# Minibinder design against a Cytophagales putative restriction endonuclease domain-containing protein

Target sequence: MTAFTEQIDAEAEYLLERGKPMPSKNHSKLESRLARLLGNDYEEKYDIYVELSLELNTGRATPDLCLFTPEVSDWLEDEIRVKNAPLGVIEIVSPKQSTQELVDKLDLYFGAGVLSCWIVIPTFKMINIFHTKHDYKTFMNGELLDEKLGIRLNLEEVFK

Starting binder: MSLSRTRRLVVRVNVDTFEVEIVDAELDPDDLELVAFASLDGDDVYVNVGVYHKSTGRAAAYPVTASLADVVDDRVTVEIQVDD

Computed backbone of the complex, before any changes:
Amino acid sequence: MTAFTEQIDAEAEYLLERGKPMPSKNHSKLESRLARLLGNDYEEKYDIYVELSLELNTGRATPDLCLFTPEVSDWLEDEIRVKNAPLGVIEIVSPKQSTQELVDKLDLYFGAGVLSCWIVIPTFKMINIFHTKHDYKTFMNGELLDEKLGIRLNLEEVFK
Amino acid sequence: MSLSRTRRLVVRVNVDTFEVEIVDAELDPDDLELVAFASLDGDDVYVNVGVYHKSTGRAAAYPVTASLADVVDDRVTVEIQVDD
């Protein structure tokens, strides 16, 4: 019963998380596109990770994308939970996600020393770049600029 | 007659959690999805309300400035004019 009950609890949690209606297809497409667009222009400035598990001093997180200072890879020695804070994180969300979950993520990342957190809202074709919980800029058209990371993106290419 | 054809939307935004709720609307509230962000600078509260129209798929963001003095229980009520 315990093993079966634990499986049911995990499956129920997974189904609840997957129950978010709209962004799973659009989320996946946009995550892939952002990785490509950032990689095209910034792979020498940043190591870009998708779905990297973090164990920050403020808690555990798995941002959709994150950016680190480049380092030489050791393909023989792998790291499951990275303890260093990234320079930037990107979260792709939907309007129906809990706003408390969003605020908790901002607190978690900025409390760990992350410089920029992007909140990408596909239904609005919008990217909000936070440098603190209360200091952000909203981009919907034209050129996005993250002044702390030195990143420029064309939003028409992001949401094509 | 206004060429913009805007509709009044009044929302209450929590400046700490960003929770947003509709207080009054000239639009069908069931047709709207909202997102809000707030930032504080001195005595000013800069609120940005994103509005998504389910029926048309259109979305826009509406920045508005409020006063910190108007924040009650971490919430501020703002009025925006939404494109119809």

All structures and binding outcomes here are computed predictions, not experimental measurements.

1. Variant Y52R is predicted to enhance affinity greatly over the starting design. Arginine on the binder's fourth strand lies against target T123 and F124, as tyrosine did. Elsewhere, binder E33 gains target F124, V35 gains target M126 and A38 forms a backbone hydrogen bond to target H134, while F37 loses target L102. The long, flexible side chain may let the binder settle more closely. Y52R becomes the baseline, the best design so far, which later swaps build on.

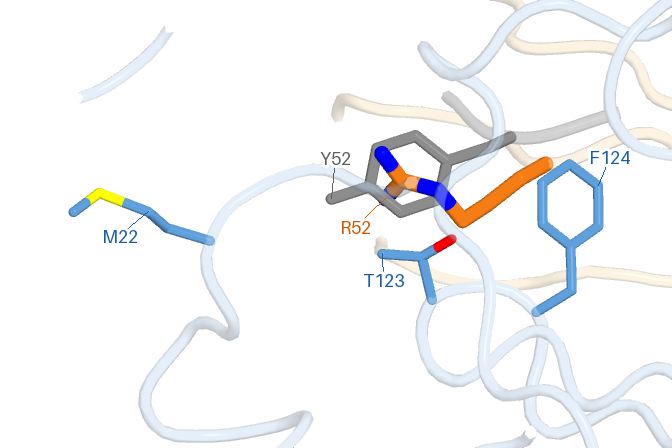
Y52R beside target T123 and F124, with the old side chain gray, the new one orange and target residues blue. The close-ups each come from a single predicted structure, whose polar contacts are dashed; the text follows the consensus of the predictions, so the two can differ.

2. Swapped into the baseline, F18L impairs predicted binding. The phenylalanine on the binder's second strand spans target V103 and F130, whereas leucine keeps only V103. Backbone hydrogen bonds from binder D16 to target K133 and from binder A38 to target H134 also go. This hydrophobic patch probably needs the ring's reach, and F18 stays.

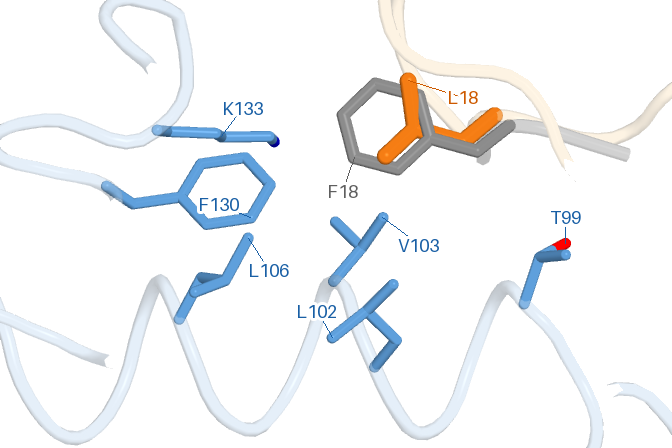
F18L with target V103, F130 and K133.

3. A60L appears highly detrimental to predicted binding. The alanine on the binder's fifth strand only grazes target M140, and with leucine the complex cannot be modelled reliably. There may be no room for a larger side chain, though the contacts do not establish this. A60 stays.

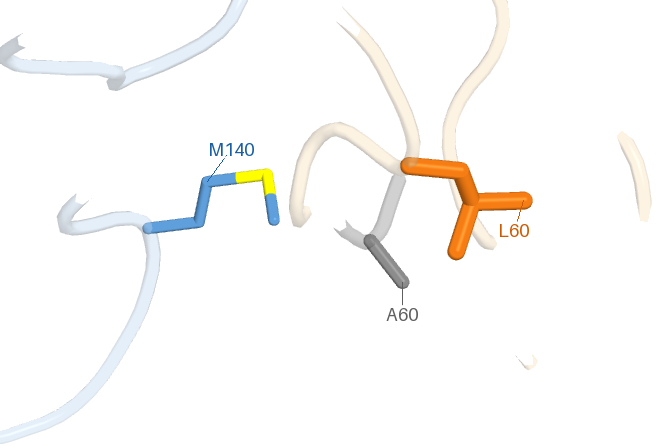
A60L near target M140.

4. The N48I variant, modelled with the target, is seemingly a weaker binder. The asparagine on the binder's fourth strand rests against target Y136 and hydrogen-bonds to T138. Isoleucine touches both but cannot supply a side-chain hydrogen bond, a plausible cause of the decline. Binder F37, S39 and L40 also lose target I121, Y136 and H134, respectively. The swap is dropped.

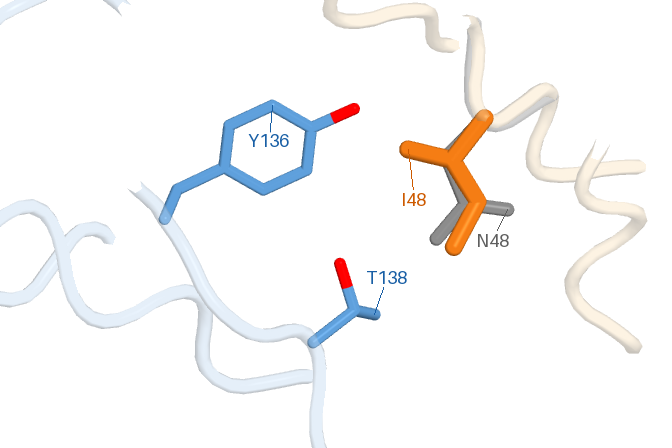
N48I with target Y136 and T138.

5. If S39T is made, the binder is expected to bind much worse. The serine on its third strand sits against target H134 and Y136. Threonine keeps H134 and hydrogen-bonds to its backbone but loses Y136. Binder L40 also leaves target H134, although F37 regains target L102. The extra methyl group may disturb a close fit, so S39 stays.

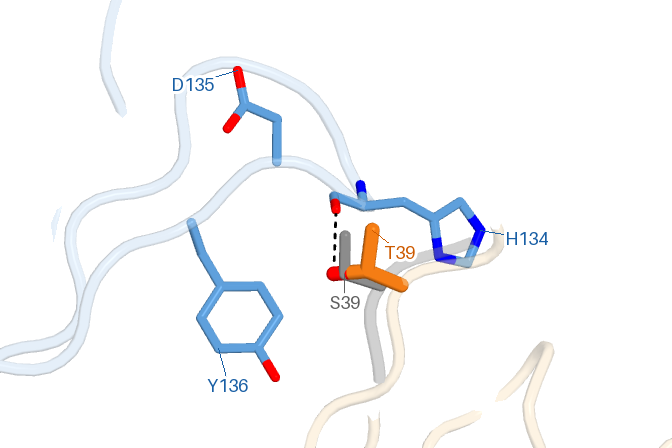
S39T with target H134, D135 and Y136.

6. Variant R52S is predicted to lower affinity sharply. Binder R52 covers target T123 and F124, while the serine variant has no dependable placement on the target. Both tyrosine and arginine reach these residues, suggesting that serine is too short. R52 stays.

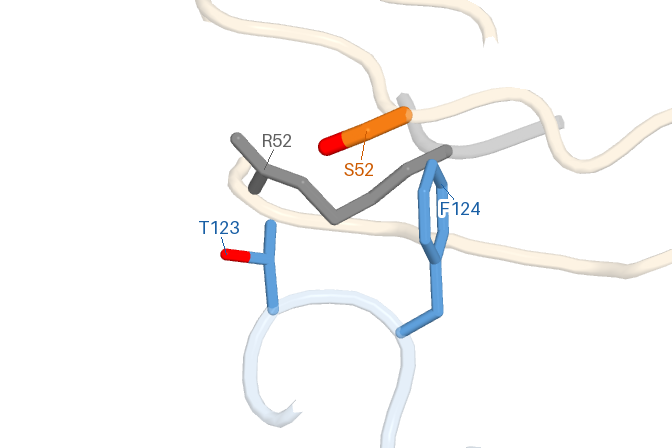
R52S with target T123 and F124.

7. Introduced into the baseline, E19R severely impairs predicted binding. Either side chain on the binder's second strand only brushes target T99. Binder T17 gains target Q100, but D16 loses its backbone hydrogen bond to target K133 and L40 loses target H134. The charge reversal may shift the binder, though contacts at position 19 itself explain little. E19 stays.

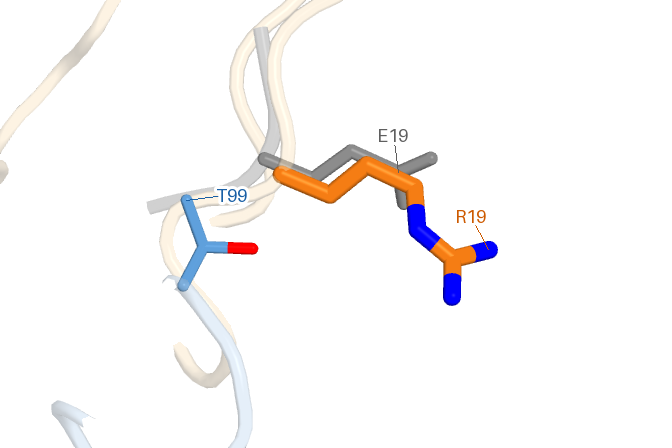
E19R near target T99.

8. A61S appears inconsequential for predicted binding. Alanine and serine on the binder's fifth strand both make only glancing contact with target M126, T138 and M140. The added hydroxyl seems to fit without finding a partner, and the baseline keeps A61.

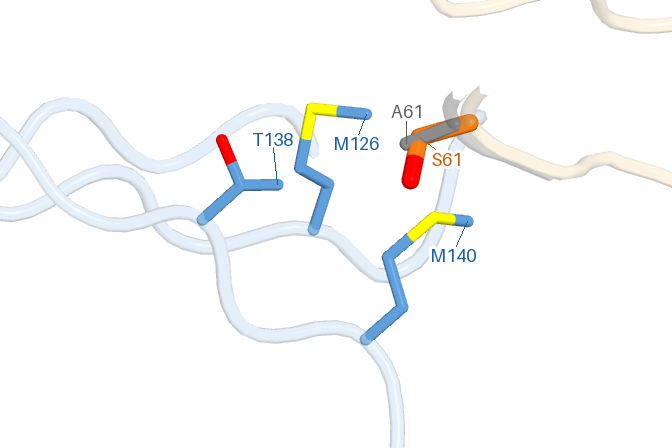
A61S with target M126, T138 and M140.

9. Modelled with the target, N48A is seemingly a much weaker binder. Alanine gives up asparagine's contact with target Y136 and hydrogen bond to T138, which it now hardly reaches. The interface rearranges: binder A38 moves its backbone hydrogen bond from target H134 to Y136, binder F37 and A61 gain target L102 and M140, and binder E33 and L40 lose target F124 and H134. Alanine lacks both polarity and bulk, which may explain why it fares worse than isoleucine. It is not kept.

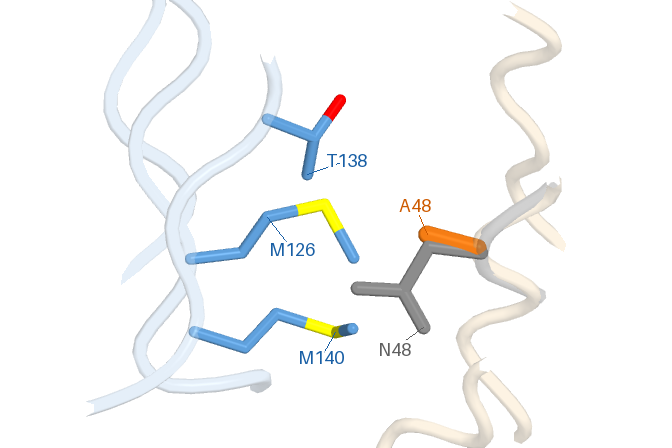
N48A near target M126, T138 and M140, with the old binder laid onto the new pose.

10. With F18D, the binder is expected to bind far worse. The ring that covers target V103 and F130 is gone, and the model cannot place the binder with confidence. A short, charged side chain probably suits this nonpolar surface even less than leucine does. F18 stays.

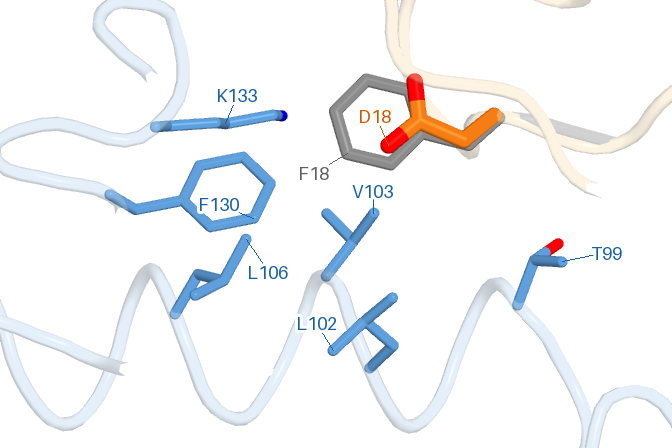
F18D near target V103 and F130, with the variant laid onto the earlier design's pose.

11. Variant E33R is predicted to be strongly affinity-lowering. The glutamate on the binder's third strand lies against target P95 and F124, and with arginine no reliable complex emerges. Target K96 is nearby, so a positive charge may be repelled. E33 stays.

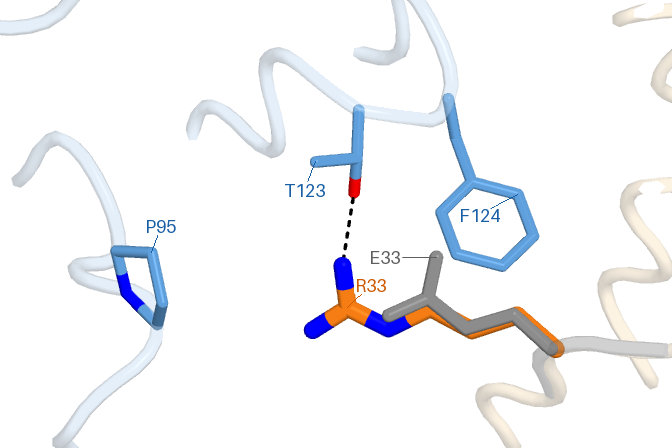
E33R with target P95, T123 and F124.

12. Swapped into the baseline, F37L greatly weakens predicted binding. The phenylalanine on the binder's third strand contacts target I121, N128, F130 and Y136 and makes a backbone hydrogen bond to Y136. Leucine keeps all but the I121 contact, and binder A38 loses its backbone hydrogen bond to target H134. The full ring seems necessary to fill this site, so F37 stays.

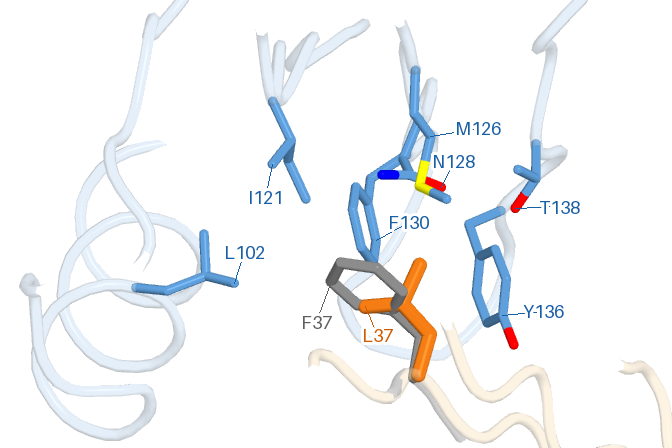
F37L with target I121, N128, F130 and Y136.

13. D16E+L68R appears beneficial to predicted binding. Both swaps are in binder loops. E16 retains the aspartate's salt bridge and backbone hydrogen bond to target K133, while neither residue at position 68 touches the target consistently. Binder F37 regains target L102, and A38 loses its backbone hydrogen bond to target H134. The contacts do not clearly explain the gain, and neither swap can be credited alone. Both enter the baseline.

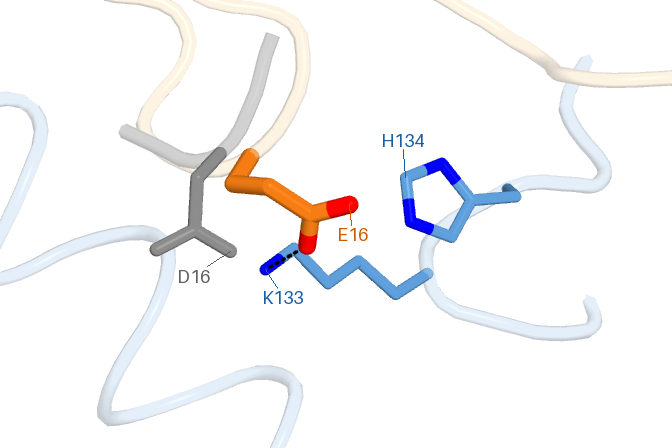
D16E with target K133 and H134.

14. The L40M variant, modelled in the complex, is seemingly no different as a binder. Leucine on the binder's third strand leans on target H134, which methionine only skims. That contact may matter little by itself. The baseline keeps L40.

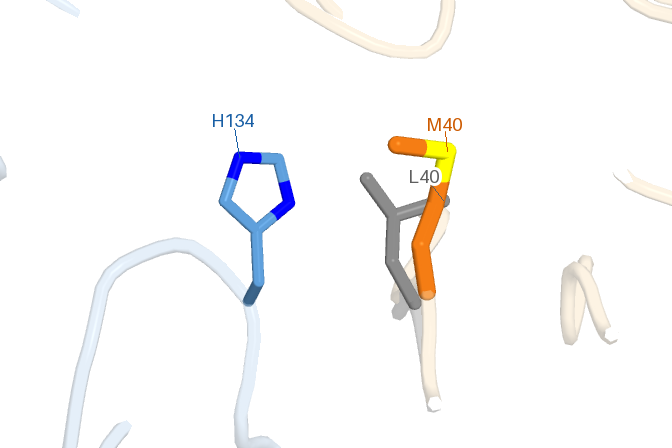
L40M beside target H134.

15. If E33K is made, the binder is expected to bind much worse. Lysine loses glutamate's contact with target P95 and scarcely meets F124, and binder V35 also leaves target P95. As with arginine, repulsion from target K96 is a possible cause. E33 stays.

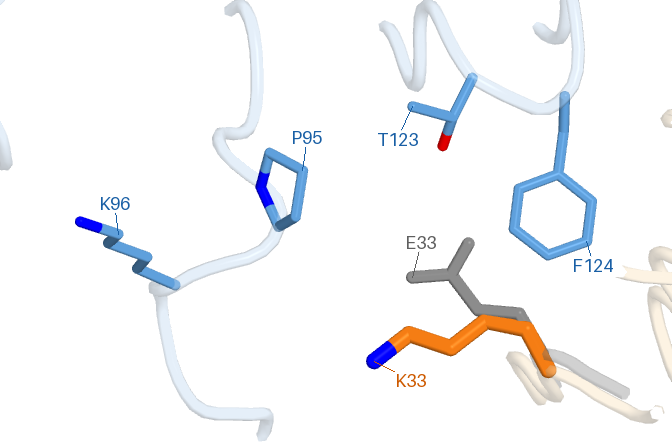
E33K with target P95, K96 and F124.

16. Variant E33P is predicted to lower affinity steeply. With the glutamate that meets target P95 and F124 replaced, the binder's position becomes uncertain. Proline is uncharged, so repulsion cannot explain every result here. Glutamate itself may be needed, and proline may also distort the strand. E33 stays.

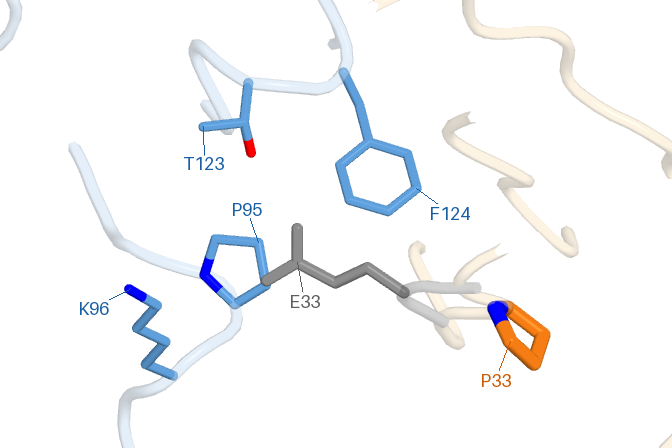
E33P near target P95, K96 and F124, with the variant laid onto the earlier design's pose.

17. Added to the baseline, N48T boosts predicted binding. Threonine lies against target Y136 and T138 and trades asparagine's hydrogen bond to T138 for side-chain and backbone hydrogen bonds to Y136. Binder F37 loses target L102. Threonine is branched like isoleucine but has a hydroxyl that both isoleucine and alanine lack, so the site seems to reward close contact combined with hydrogen bonding. N48T joins the baseline.

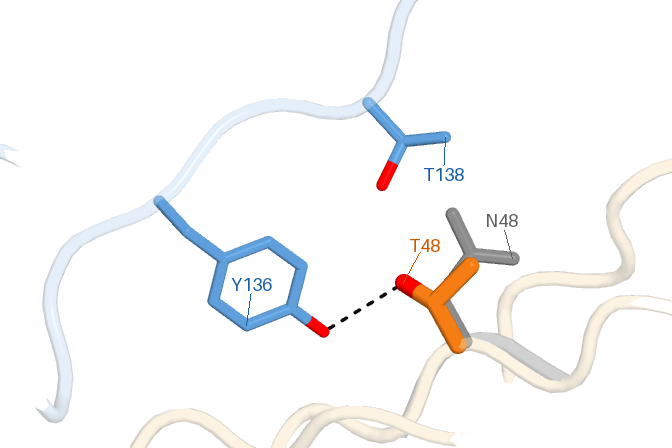
N48T with target Y136 and T138.

The best design overall is D16E+N48T+Y52R+L68R. It has a confidently modelled interface and is predicted to bind far better than the starting design.

Final binder: MSLSRTRRLVVRVNVETFEVEIVDAELDPDDLELVAFASLDGDDVYVTVGVRHKSTGRAAAYPVTASRADVVDDRVTVEIQVDD

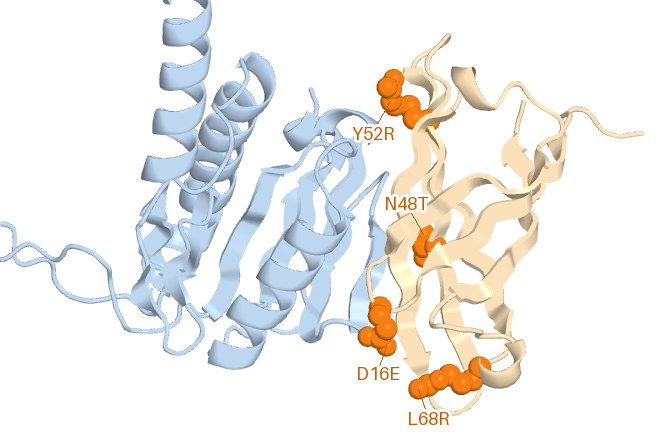
The whole final complex, with the target pale blue, the binder pale orange and side chains that differ from the start as orange spheres.

For this target, the predictions favor aromatic rings at binder positions 18 and 37, with F18 over target V103 and F130, and F37 among target I121, N128, F130 and Y136. Around target F124 they favor glutamate at binder position 33 and a long side chain at 52, where arginine does best, with binder V35 and A59 adding nonpolar contact. Along target H134 to T138 they favor compact hydroxyl-bearing residues, serine at binder position 39 and threonine at 48. An acidic residue at binder position 16 pairs with target K133, although the advantage of glutamate is not separated from that of L68R.

The predictions disfavor replacing either binder ring with leucine, aspartate at 18, a basic residue or proline at 33, and arginine at 19. They also argue against added bulk at 39 or 60, a short side chain at 52 and a nonpolar one at 48. Binder positions 40 and 61 tolerate the conservative swaps tried, with no predicted gain.